# A minibinder against a YbjN domain-containing protein

The target is a YbjN domain-containing protein from Thermomonosporaceae.

Target sequence: MPQSGVIRPDLDRIERILERLQVASIRDTRGRLATRWQCYSLFFTFDGDGEVYAARTIYDRFFTVDDKPALRAVLDEWNRDTVGLKVYTATDDDGTVIIVSEATTHIGGGVTSEQFAATTTAWLNAAGSFHLWLGPRLFLAGLPGDPV

Starting binder sequence: DARAEAAEALEDFLDLLDEFLAASRRRSSDRSRRGSGTNSKSFFQRFVSAFFPFIEAFNRVQAALRR

The two are predicted to dock like this:
């Protein structure tokens, strides 16, 4: 008999992990899940018809296109030194710039419950570490951003 | 109910965010700005209009869990 530890992850499993960590979360009507932290929001999705597990954060401060070269220099330092969490800027039509972090992994081949919990916990920790790292560097670069 | 309000607020914000990220990817491939229209709300104004309701709804859910 094959030993089945492999599960199909879903948002219910993420919510149970967050509940054990005593972290509040909400779910939208389209199967996306959010949690809030001191200076950022973190969102979980299953993309690609459920084959890709993703987490993304949005930093609470906004910037302009004039800030982009300096922002990119700060974010490049993180990306050079870190695997597993990519950070980047996104720019909208009116020149507003936001800071995004992103982690993804392919789960179409299945994962164990323990692997899924470890991945989710690692992403929660990486997001926290990035934002603790980010604030001081933005301050030293003269990039306070605009609050929401 | 607080969770239903939060779900709607989150959906509204995430739909805006998806639009934002898609537009950002298109600009990296386009050579021109698409802002030929007049009187469009800035992303900041749209973001604030969706973000504060999301934050408020989240806080209400969080408070209900502590009771």

All structures and changes in binding described here are computed predictions, not measurements.

## The helix faces against the target's strands

Owing to L10D, the complex is predicted to weaken sharply. Leu10, on the binder's first helix, nestles among the target's Ile26, Arg27, Asp28, Ala34 and Phe43, whereas the aspartate variant has no reliable placement. Burying a charge among nonpolar side chains, close to another aspartate, is probably too costly. The starting design remains the parent sequence.

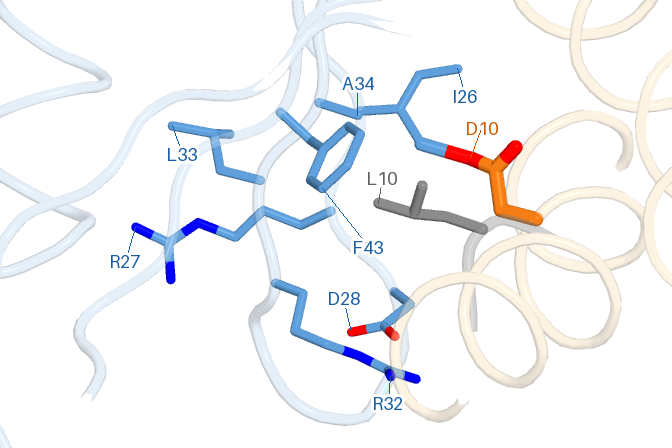
L10D beside target Ile26, Asp28, Ala34 and Phe43, with the old side chain gray, the new one orange and target residues blue. Each close-up shows one of several predicted models, with close polar atoms joined by dashes; only those that persist from model to model count as bonds in the text.

The predicted outcome of F20Y, S36T and F51L together is a less stable complex. Tyr20, on the first helix, keeps phenylalanine's contacts with target Ala90, Thr91, Asp92 and Ile98 and adds hydrogen bonds to the target's backbone. Leu51, on the second helix, reaches target Phe62, while loop position 36 stays out of contact. Binder Phe54, however, loses target Ile26. No single substitution can be blamed, but extra hydrogen bonds evidently do not guarantee a gain.

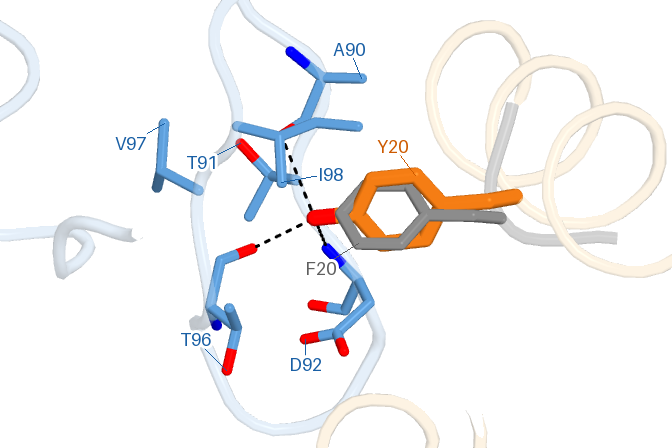
F20Y with target Ala90, Thr91, Asp92, Thr96 and Ile98.

The variant with A6W, A7H and F58T is predicted to bind far less strongly. In the parent sequence, Ala6 and Ala7 sit against target Ile26 and Asp28, and Phe58, on the second helix, covers target Ala24, Ser25, Ile26, Thr35 and Arg36. The variant cannot be positioned with confidence. Crowding at the alanines, loss of the broad ring, or both could be responsible.

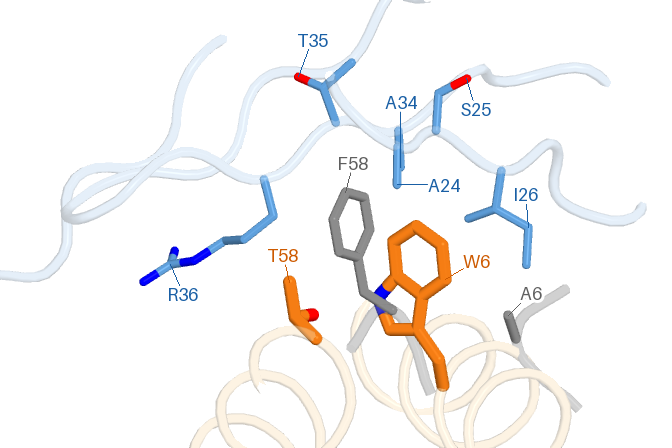
F58T and A6W near target Ala24, Ile26, Thr35 and Arg36.

Honestly, the L14I mutant looks like a big step backward in predicted binding. Leu14, on the first helix, rests against target Arg32 and Phe43, and with isoleucine no dependable arrangement emerges. The two side chains are isomers, but isoleucine branches nearer the backbone, which may spoil both the fit and the helix.

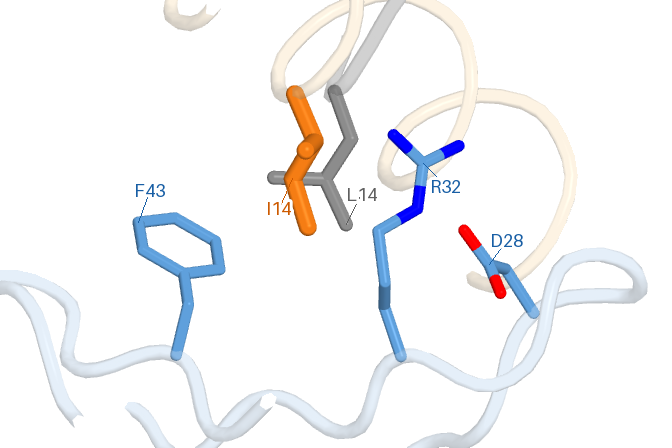
L14I with target Asp28, Arg32 and Phe43.

## The rim of the interface

Against the parent sequence, Q62N is predicted to be weaker. Gln62, late in the second helix, leans on target Ala24, which the shorter asparagine only grazes. Nearby, binder Phe58 gains target Ala34 while binder Phe54 loses target Arg36. The amide is preserved, so reach seems to matter here.

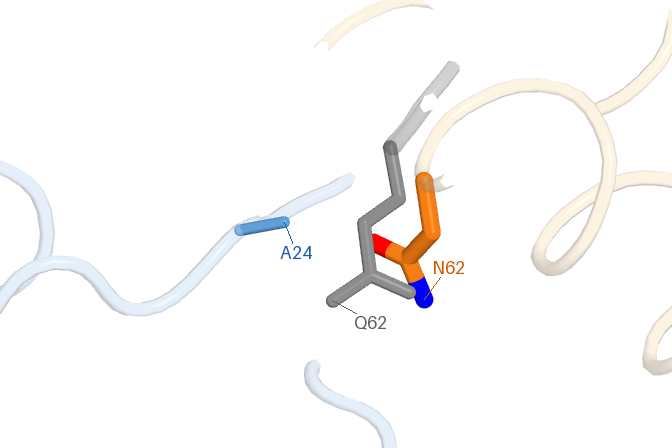
Q62N beside target Ala24.

Under S42Q, the binder's predicted affinity moves downward. Ser42, near the start of the second helix, touches Asp94 in a target loop, but glutamine finds no lasting partner. A new contact between binder Ser40 and target Asp93 apparently fails to compensate. A small side chain may simply fit closer to this loop.

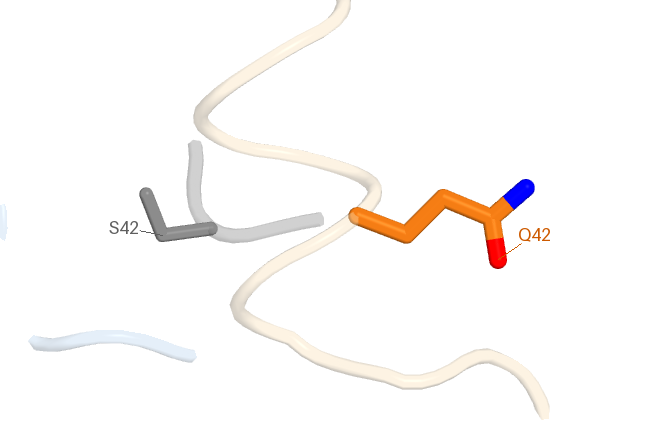
S42Q, with the old binder laid onto the new pose and no target residue close enough to be drawn.

With S24T, R27K and S42Y, the modelled complex weakens. On the first helix, Ser24 touches target Ala90 and hydrogen-bonds to the backbone of target Thr91, while threonine only brushes them. Lys27 keeps the salt bridge to target Asp93 but loses arginine's hydrogen bond to that same backbone and its contact with target Asp92. Tyr42 gives up target Asp94. Any of these losses could contribute, and they illustrate how similar side chains can make different contacts.

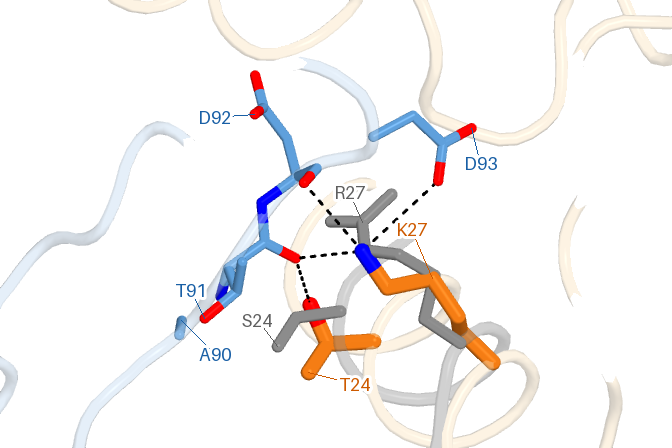
R27K and S24T with target Ala90, Thr91, Asp92 and Asp93.

In the prediction, V48R leaves the complex about as stable as before. Val48, on the second helix, has no persistent contact with the target, and arginine merely skims target Phe62. Little is lost or gained, and the substitution is not kept.

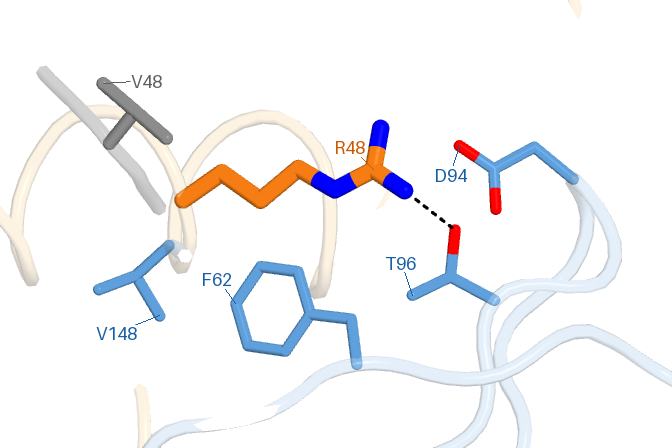
V48R near target Phe62, Asp94, Thr96 and Val148.

The variant carrying L17F, S24A and R27Y is predicted to bind less strongly. Phe17, on the first helix, retains leucine's contact with target Ile58 and adds target Arg56. Binder Ala24 and Tyr27, however, abandon the target's Ala90 to Asp93 stretch, and binder Phe54 loses target Ile26. The missing hydrogen bonds and salt bridge are plausible causes, though Phe17 is never tested alone.

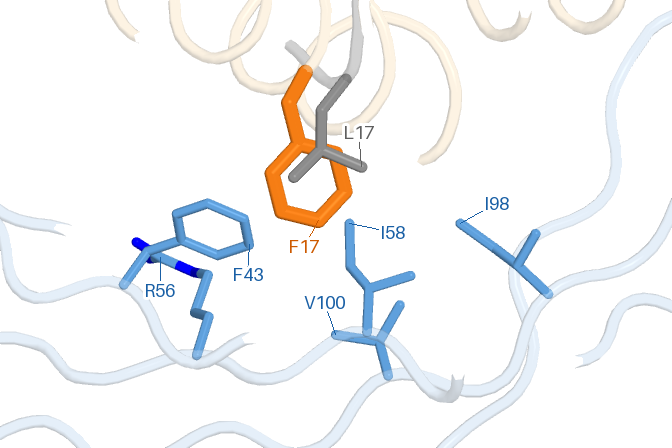
L17F among target Phe43, Arg56, Ile58, Ile98 and Val100.

## Target Ile26, Ala90 and their neighbours

The mutant combining A7Q, L10D and L21I looks like a major setback for predicted binding, with no trustworthy placement on the target. Ala7 normally meets target Asp28, and Leu21 only skirts target Ala90 and Val100. Since L10D alone is already this damaging, the likely burial of its charge is explanation enough, and we learn little about the other two substitutions.

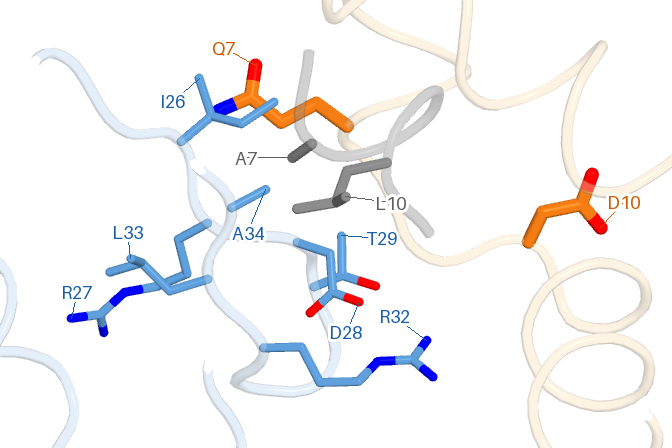
L10D and A7Q near target Ile26, Arg27, Asp28 and Ala34, with the variant laid onto the earlier design's pose.

Set A23M, F44V and F58K against the parent sequence, and the prediction is much weaker binding, without a settled arrangement. Ala23, on the first helix, has no regular target partner, and Phe44, on the second, touches target Phe62. Lys58 replaces the ring over target Ile26 with a flexible, charged chain near target Arg36. That makes it a natural suspect, although the effects cannot be separated here.

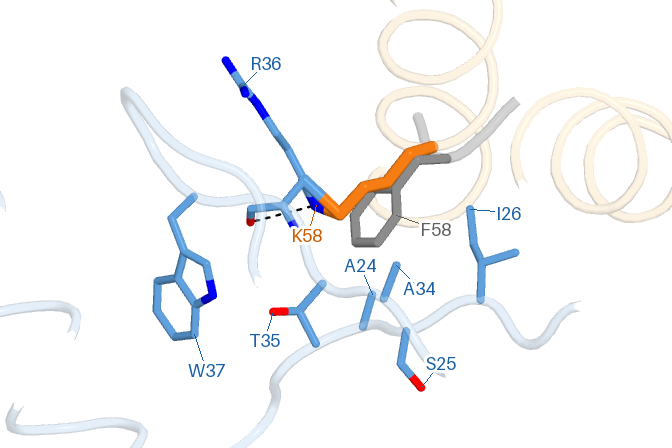
F58K with target Ala24, Ser25, Ile26, Thr35 and Arg36.

Under F58W, the computed affinity falls. Tryptophan touches the same target residues as phenylalanine, but binder Phe54, a helical turn away, loses target Ile26. The larger ring may disturb its neighbour's fit. Together with the threonine and lysine variants, this suggests that position 58 needs an aromatic ring of about phenylalanine's size.

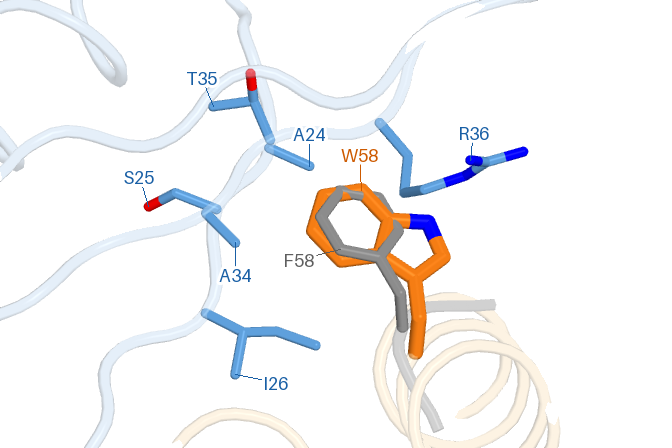
F58W with target Ala24, Ser25, Ile26, Thr35 and Arg36.

Owing to S24L, the predicted complex weakens greatly, and the binder's placement becomes uncertain. Leucine cannot make serine's hydrogen bond to the backbone of target Thr91 and may be too bulky beside target Ala90. The variants containing threonine or alanine here also lose that bond, so the site appears to want both a hydroxyl and a small size.

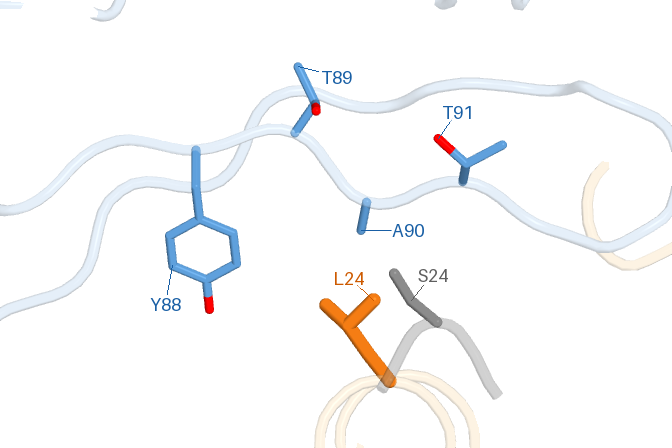
S24L beside target Tyr88, Thr89, Ala90 and Thr91.

The expected outcome of A6V is to destabilize the complex. Valine touches target Ile26 just as alanine does, but binder Val61 loses its own contact with that residue. Both helices converge on this target side chain, so added bulk on one may push the other away. The earlier variant containing Trp6 is consistent with limited room.

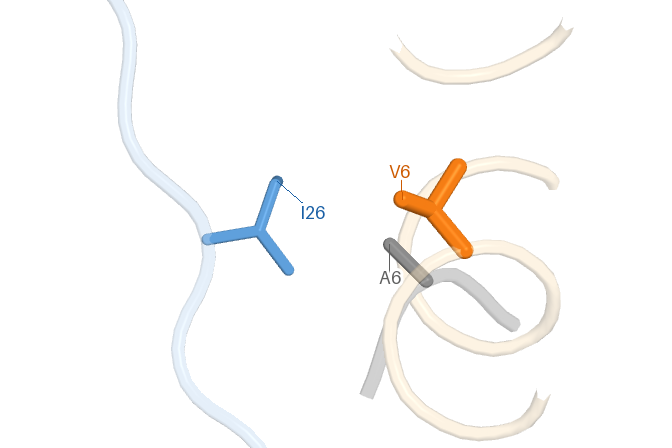
A6V beside target Ile26.

## Around the target's Asp92 loop and the Arg27 backbone

The F20L variant is expected to bind about as strongly as the parent sequence. Leucine keeps target Asp92 and Ile98 while letting go of target Ala90 and Thr91. A smaller nonpolar side chain seems sufficient here, but offers no advantage, so Phe20 stays.

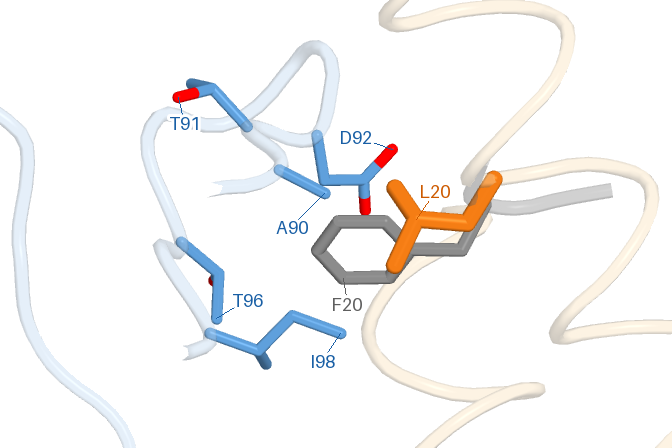
F20L with target Ala90, Thr91, Asp92, Thr96 and Ile98.

Honestly, the mutant with A7S, A23R and V48K looks like a large improvement in predicted binding. Where Ala7 simply touches target Asp28, Ser7 hydrogen-bonds to the backbone of target Arg27. The other two positions, previously idle, now engage: Arg23 forms a salt bridge with target Asp93, and Lys48 lies against target Phe62. Binder Phe51 also gains target Ile58. Positive charge plausibly suits the acidic loop, although arginine alone at position 48 changes little, and no variant isolates any of these substitutions. All three are carried into the new parent sequence.

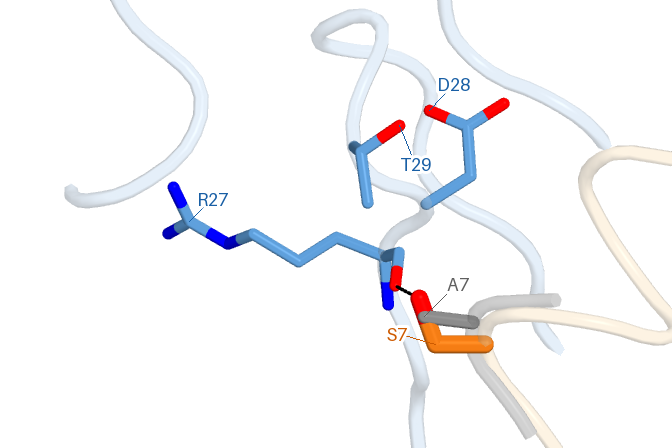
A7S with target Arg27, Asp28 and Thr29.

Compared with this new parent sequence, F44V is predicted to be stronger. Phe44 touches target Phe62 and Thr96, and its backbone hydrogen-bonds to target Asp92. Valine gives up Phe62 and that bond, settling against target Asp92, Asp94 and Thr96. Binder Ser40 now hydrogen-bonds to target Asp92, binder Phe20 reaches target Thr96, and binder Arg27 takes over the salt bridge to target Asp93 from binder Arg23, while binder Leu65 loses target Ala24.

The smaller side chain may let the binder sit closer to the acidic loop. F44V is kept, and its benefit here suggests that its earlier showing alongside A23M and F58K reflects its companions or the different background.

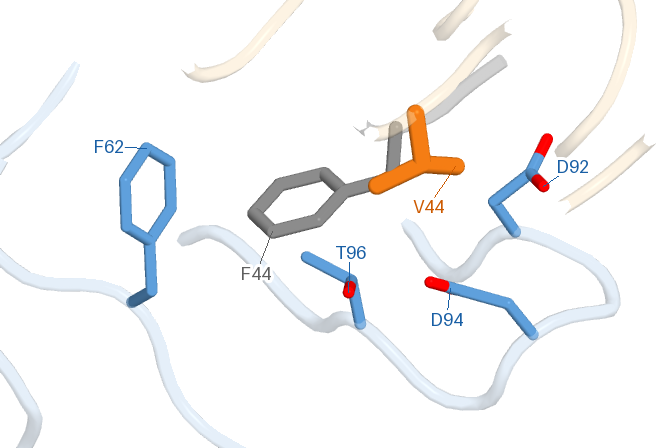
F44V with target Phe62, Asp92, Asp94 and Thr96.

## The whole interface

The best design overall carries A7S, A23R, F44V and V48K. It is predicted to bind far better than the starting design, with a confidently modelled interface.

Final binder sequence: DARAEASEALEDFLDLLDEFLARSRRRSSDRSRRGSGTNSKSFVQRFKSAFFPFIEAFNRVQAALRR

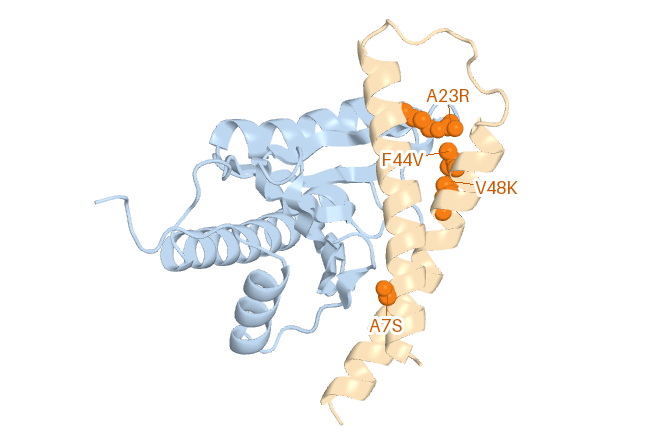
The final complex, with the target pale blue, the binder pale orange and side chains that differ from the start as orange spheres.

The predictions favor a closely fitted nonpolar core over the target's Ile26, Ala34 and Phe43. On the binder, that means leucine at positions 10 and 14, phenylalanine at 58 and a small alanine at 6, with Phe54 and Val61 completing the cover over target Ile26. Position 20, over target Ile98, accepts phenylalanine or leucine, and glutamine at 62 reaches target Ala24.

Around that core, they favor serines at binder positions 7 and 24 for hydrogen bonds to the target's backbone, and complementary charges. In the final model, binder Arg23 and Arg27 pair with target Asp92 and Asp93, respectively. Binder Asp15 and Asp18, never varied, pair with target Arg32, and the former also with target Arg30. Near the acidic loop, the favored design has small side chains at 42 and 44 and a lysine at 48 that reaches target Phe62 and Thr96.

The changes to avoid, by these predictions, are a negative charge at binder position 10, branching near the backbone at 14, extra bulk at 6, 24, 42 or 58, a shorter side chain at 62, and probably any loss of the ring at 58 or the arginine at 27.